Engineer: A lysine one helical turn from a glutamate marks this site on our target, a metazoan 2-iminobutanoate/2-iminopropanoate deaminase.

The target is: MTSLIKKVINSAKAPKAIGAYSQAVLVDRTIYISGQVGLDPSSGQLVPGGIVEETKQALTNIGEILKAADCTFSNVVKATILLTDIKDFGTVNEIYKQYFKGSFPARAAYQVAALPIGARVEIEAVAVKGPLTEASL

The starting nanobody, numbered sequentially, is: QLQLVESGGGLVQPGGSLRLSCEASGFSLIDADLGWYRQAPGKQRELVAFIFKSGTTIYADSVKGRFTISRDNAKNTVYLQMNSLRPEDTAIYYCAADRFRDSDYYRYWGKGTPVTVSS

Folding the sequences together gives this model.
Amino acid sequence: MTSLIKKVINSAKAPKAIGAYSQAVLVDRTIYISGQVGLDPSSGQLVPGGIVEETKQALTNIGEILKAADCTFSNVVKATILLTDIKDFGTVNEIYKQYFKGSFPARAAYQVAALPIGARVEIEAVAVKGPLTEASL
Amino acid sequence: QLQLVESGGGLVQPGGSLRLSCEASGFSLIDADLGWYRQAPGKQRELVAFIFKSGTTIYADSVKGRFTISRDNAKNTVYLQMNSLRPEDTAIYYCAADRFRDSDYYRYWGKGTPVTVSS
């Protein structure tokens, strides 16, 4: 009969939250990770080179936030991919798929009118902390 | 020692062709994603063509239909066939290899090969 604990997750190796949001929030075992763009946390700038570099940096940033919560990409159960050009989805998918072993998260992907700082891609994730066992049928 | 070495650049007239090669030493390209980038004076380095280890390719809009990226894993080499060259293709061309290790990608760069398209 106790209230749930809300814990803010921070990683110094991911872009600092500089607005009205947290990098991630953990409640019970569920981690809600803010959308990550291809921002280099050390420079504070969008990485140059386009969609390939931005996708990799966005996923690196998510990975650092997961580490701060003692999680890996195997804990991710839902992902949302936002694109400024849907024609980039195939490229993003080639990169994204390398981060997951076994089953993939549930996913939505869609085009938006614009993303922060002129980014081409933004990825948000929901993860569940602790060991996850694959259900048998 | 891990290296990427580009070759095949040079001076060519508009409408001409060049084939760039990039050979890796010290590691295998078979599990790498490979790309060609270019940088003109005073401009940012930009993606020209990319080929994933799956074989999927992408091209910058400015080179579609003119450039073709390919790989030969037996020769540990990636190629860029550049046809119908234009003065705006003048740049230093760089090879890149992306390897997925330790839960993320690491990139290796070549030193570049200059291409000049001029009369």

Analyst: Every structure and binding outcome here is computed by a predictive model, not measured.

Engineer: Binder T56 in CDR2 hydrogen-bonds to target E94 and rests against it. Does T56→L bind more tightly or more loosely?

Analyst: More tightly, by prediction, so it becomes the template, the design that later variants build on. Leucine loses the hydrogen bond but still lies against E94, perhaps covering the glutamate's carbon stem better.

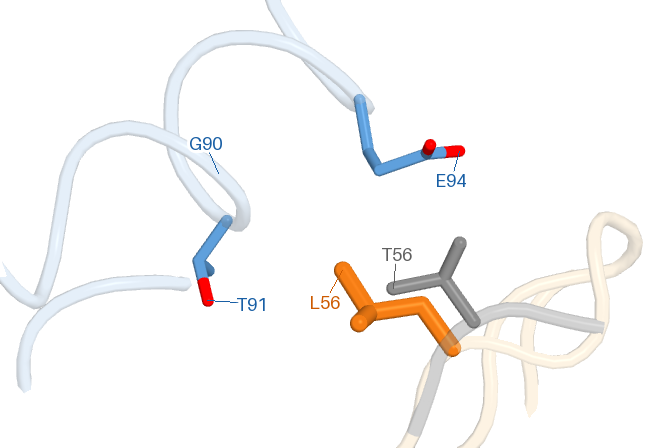
T56→L near target G90, T91 and E94, with the old side chain gray, the new orange and the target blue. These views use one predicted model apiece and draw its polar contacts as dashes; the text goes by what most predictions agree on, which may be fewer bonds.

Engineer: In CDR3, D104 hydrogen-bonds to target T60 and Y99, Y105 contacts target K56, I95, Q98 and Y99, and R107 pairs with target E53. Would D104→L, Y105→W and R107→H together hurt?

Analyst: Yes, they're predicted to hurt badly. Tryptophan keeps similar neighbours, but leucine finds no stable partner and histidine loses the salt bridge. The missing polar links may be responsible, though no substitution is isolated.

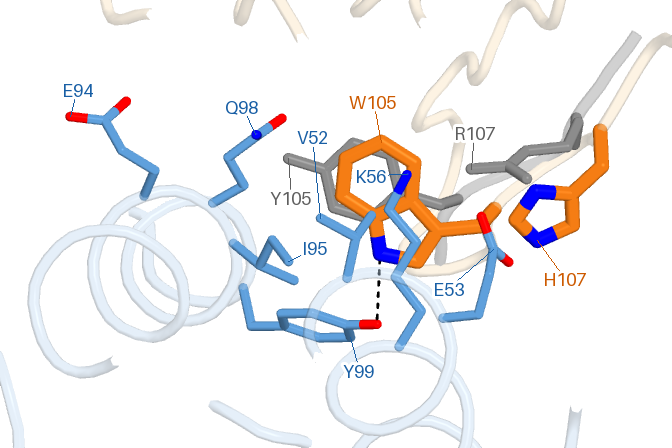
Y105→W and R107→H near target E53, K56, I95, Q98 and Y99.

Engineer: Binder F100 in CDR3 lies against target Q98 and Y99. Is F100→V favourable or unfavourable?

Analyst: Strongly unfavourable, as modelled. Valine reaches both residues and some contacts form elsewhere, but binder D104 loses target T60 and Y99. The ring may support this template's loop arrangement.

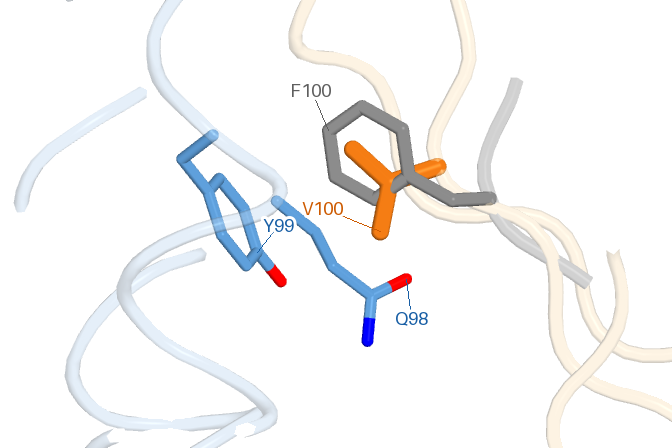
F100→V beside target Q98 and Y99.

Engineer: S103 in CDR3 only grazes target F73 and Y99. Does S103→G tighten or loosen binding?

Analyst: Neither; predicted binding is similar, and the template stays. Glycine still grazes Y99, suggesting the hydroxyl adds little here.

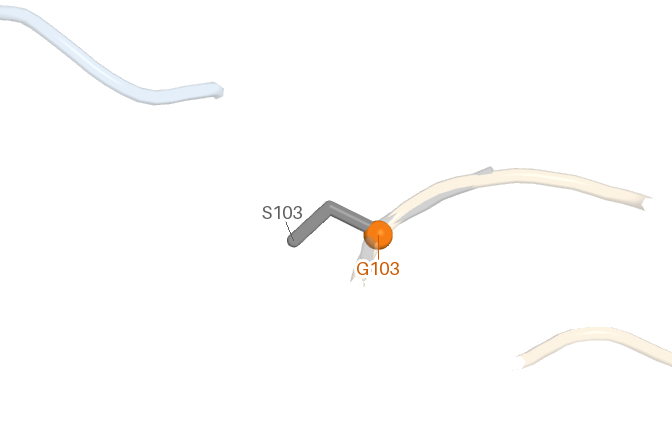
S103→G, with no target residue close enough to draw.

Engineer: Binder D98 in CDR3 forms a salt bridge with target K56. Would D98→L hurt?

Analyst: No real effect is predicted, and aspartate stays. Leucine only brushes target V52 and K56. The bridge may barely repay the cost of stripping water from its charges.

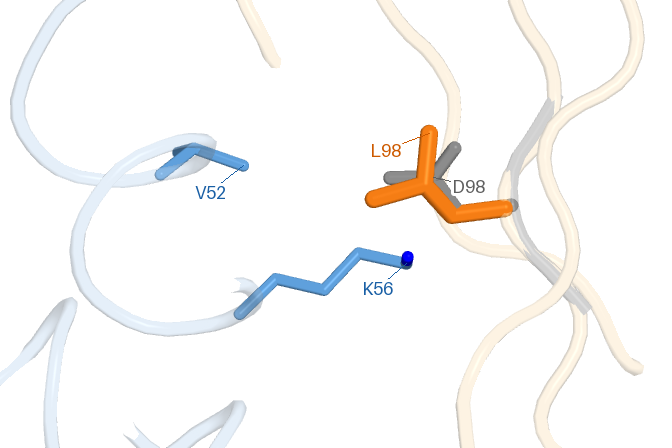
D98→L beside target V52 and K56.

Engineer: Binder Y105 spans target K56, I95, Q98 and Y99. Is Y105→D favourable or unfavourable?

Analyst: Unfavourable, by prediction. Aspartate pairs with K56 but gives up the broad contact, while binder L56 leaves target E94 and binder D104 loses its hydrogen bonds. A charge may suit this partly nonpolar spot poorly.

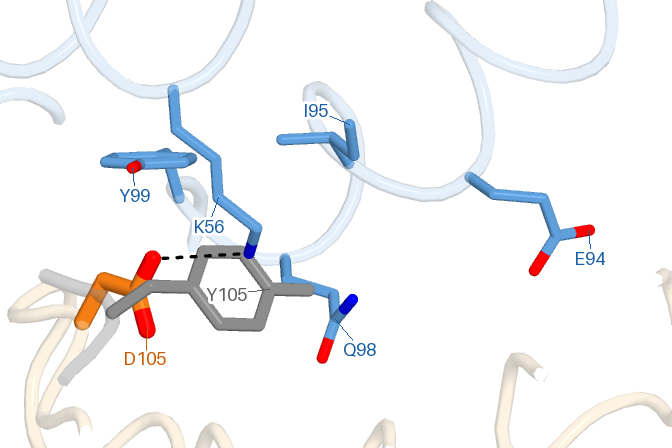
Y105→D near target K56, I95, Q98 and Y99.

Engineer: Binder L56 rests on target E94, and binder F100 on target Q98 and Y99. Does L56→I with F100→V bind more tightly or more loosely?

Analyst: Far more loosely, as computed, so neither is kept. Isoleucine holds E94, while valine retains only Q98. Binder D104 again loses its partners, which points toward the valine as the cause.

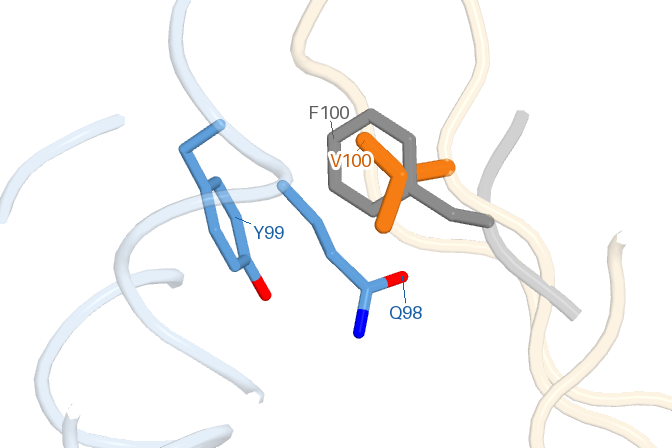
F100→V beside target Q98 and Y99.

Engineer: I58 in CDR2 skims target I51, V52 and T91, and binder Y105 still stretches from target K56 to Y99. Would I58→F with Y105→L hurt?

Analyst: No, it's predicted to help, and this becomes the template. Phenylalanine settles on I51 and V52, a plausible hydrophobic gain, while leucine contacts only K56. Binder D33, L47 and D102 gain target Q98, V52 and K101 respectively, and binder D104 releases target T60 and Y99. Neither substitution can be credited alone.

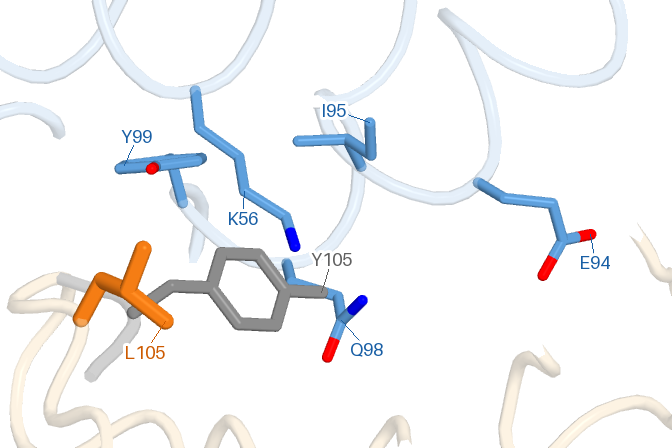
Y105→L near target K56, I95, Q98 and Y99.

Engineer: D31 in CDR1 has no lasting contact, and binder F100 still meets target Q98 and Y99. Is D31→N with F100→V favourable or unfavourable?

Analyst: Neither; it looks neutral in the prediction and isn't kept. Asparagine stays unengaged, and valine keeps both partners. Valine may be tolerated now because the binder D104 contacts it disrupts in the earlier template are already gone.

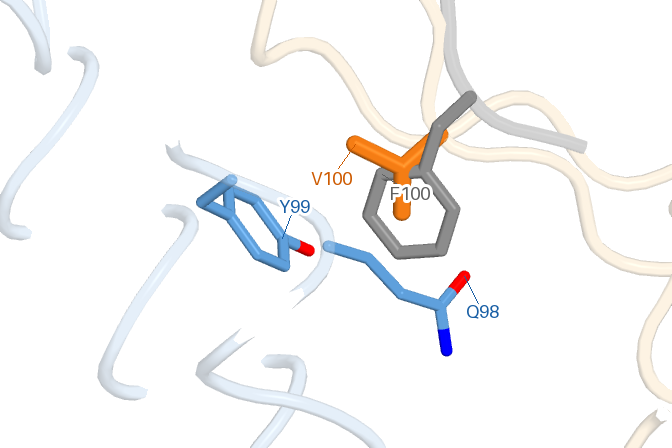
F100→V beside target Q98 and Y99.

Engineer: In this template, binder S103 contacts target F73 and Y99, hydrogen-bonding to the latter's backbone, and binder D104 pairs with target K67. Does combining F100→V, S103→G and D104→T tighten or loosen binding?

Analyst: It tightens predicted binding, and all three enter the template. Valine keeps target Q98 and Y99, while glycine and threonine only brush the old partners. These contacts don't explain the gain.

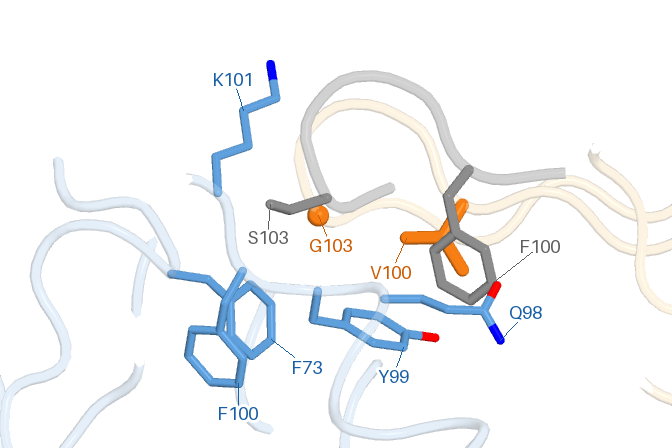
S103→G and F100→V near target F73, Q98, Y99 and K101.

Engineer: In CDR2, K53 hydrogen-bonds to target Q98, G55 has no stable partner, and F58 covers target I51 and V52. Would K53→T, G55→L and F58→V hurt?

Analyst: No, little change is expected, so the template stands. Threonine and the new leucine find no partner, and binder L56 leaves target E94. Valine contacts target V52 and T91, possibly offsetting some of the losses.

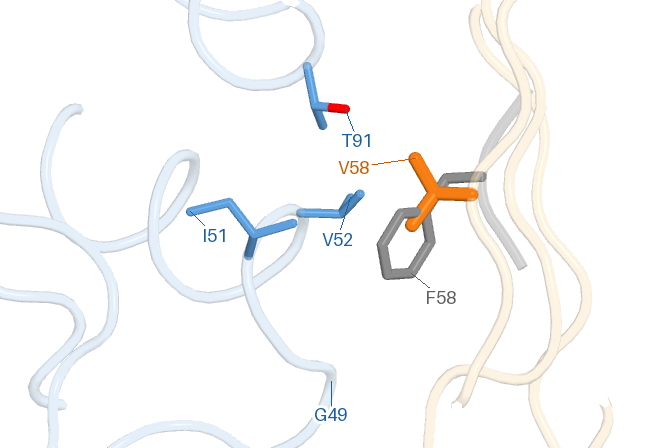
F58→V near target G49, I51, V52 and T91.

Engineer: Neither L29 in CDR1 nor R101 in CDR3 consistently reaches the target. Is L29→I with R101→I favourable or unfavourable?

Analyst: Neutral, as modelled, and not carried forward. Both isoleucines stay off the interface, which probably explains it.

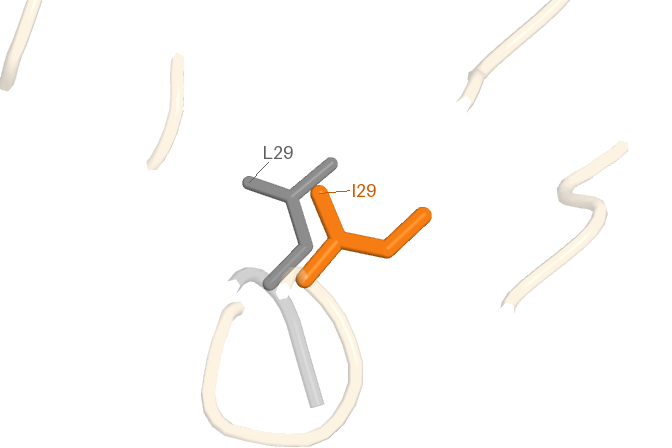
L29→I, with no target residue close enough to draw.

Engineer: F50 in CDR2 lies on target V52 and K56, binder F58 on target I51 and V52, and binder G103 grazes target F73 and Y99. Does the variant with F50→E, F58→W and G103→N bind more tightly or more loosely?

Analyst: Much more loosely, by prediction. Glutamate pairs with K56, tryptophan keeps I51 and V52, and asparagine meets F73. Replacing a ring beside V52 with a charge is a likely cost, though tryptophan's bulk or the loss of glycine could contribute.

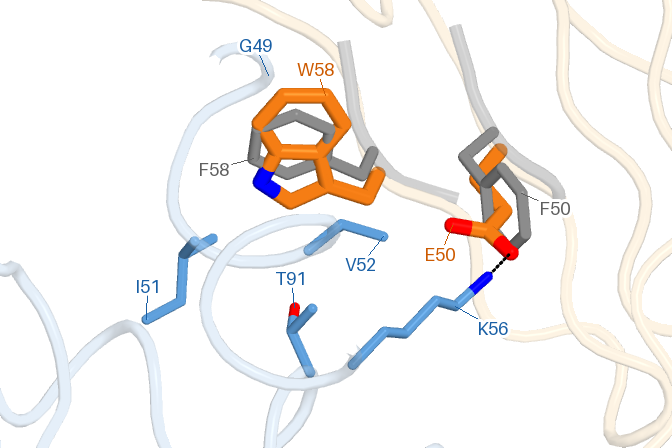
F58→W and F50→E near target I51, V52, K56 and T91.

Engineer: Binder F58 covers that same nonpolar pair, and binder T104 skims target K67. Would F58→V with T104→P hurt?

Analyst: Yes, it's predicted to hurt. Valine trades target I51 for T91 while keeping V52, and proline makes no lasting contact. Since F58→V also appears in a neutral variant, proline may be constraining CDR3, but neither is tested alone.

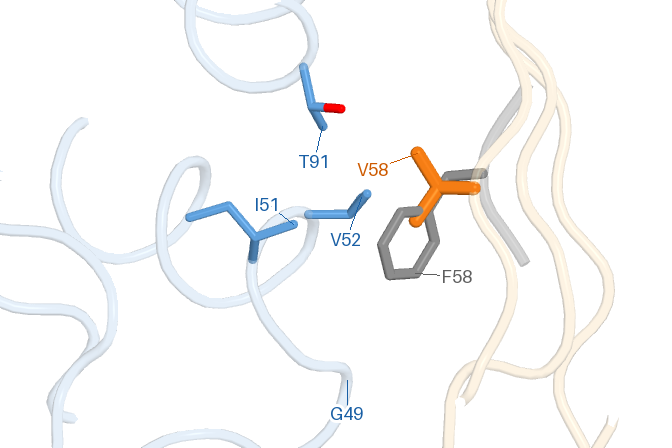
F58→V near target G49, I51, V52 and T91.

Engineer: In CDR2, F52 sits on target T91, E94 and I95, and S54 hydrogen-bonds to target E94. Is F52→V with S54→H favourable or unfavourable?

Analyst: Strongly unfavourable, as computed. Valine reaches only E94, histidine merely brushes target E94 and K97, and binder K53 loses target Q98. Losing both ring and hydroxyl probably loosens the hold on this helix, despite a new salt bridge from binder D33 to target K56.

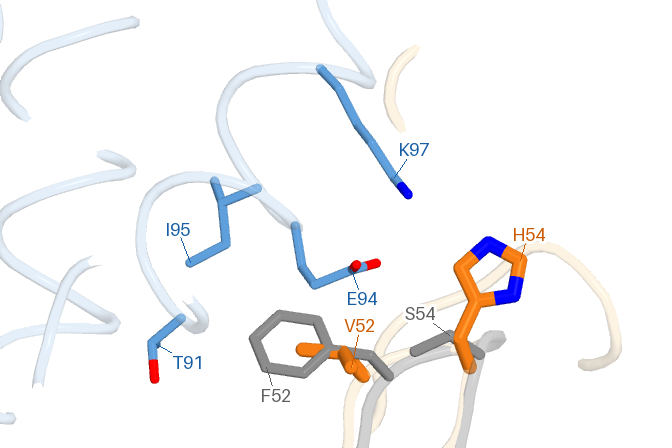
F52→V and S54→H near target T91, E94, I95 and K97.

Engineer: Which design comes out best?

Analyst: The template carrying T56→L, I58→F, F100→V, S103→G, D104→T and Y105→L. It is predicted to bind far better than the start, with a confidently modelled interface.

Its sequence is: QLQLVESGGGLVQPGGSLRLSCEASGFSLIDADLGWYRQAPGKQRELVAFIFKSGLTFYADSVKGRFTISRDNAKNTVYLQMNSLRPEDTAIYYCAADRVRDGTLYRYWGKGTPVTVSS

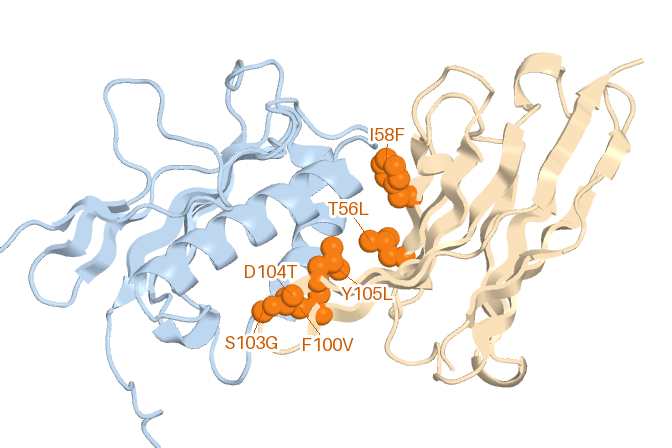
The final complex, with the target pale blue, the binder pale orange and the changed side chains as orange spheres.

Engineer: What does this target want from a binder?

Analyst: The predictions favour aromatic rings in CDR2: F50 and F58 over the patch around target V52, and F52 on target T91, E94 and I95. Nonpolar binder L56 and L105 suit the stems of target E94 and K56. Polar links surround these, from binder S54 to target E94, binder Y37 and R107 to target E53, binder D33 and K53 to target Q98, and binder D102 to target K101, though none is tested singly. At binder position 100, valine serves against target Q98 and Y99, but only in variants that already carry F58 and L105.

The predictions disfavour aspartate at binder position 105. They also disfavour the combinations that put a charge at binder position 50, shrink F52 while replacing S54, remove R107's salt bridge, or place proline at 104. A new salt bridge to target K56 is not enough, since every variant that gains one is predicted to bind more weakly.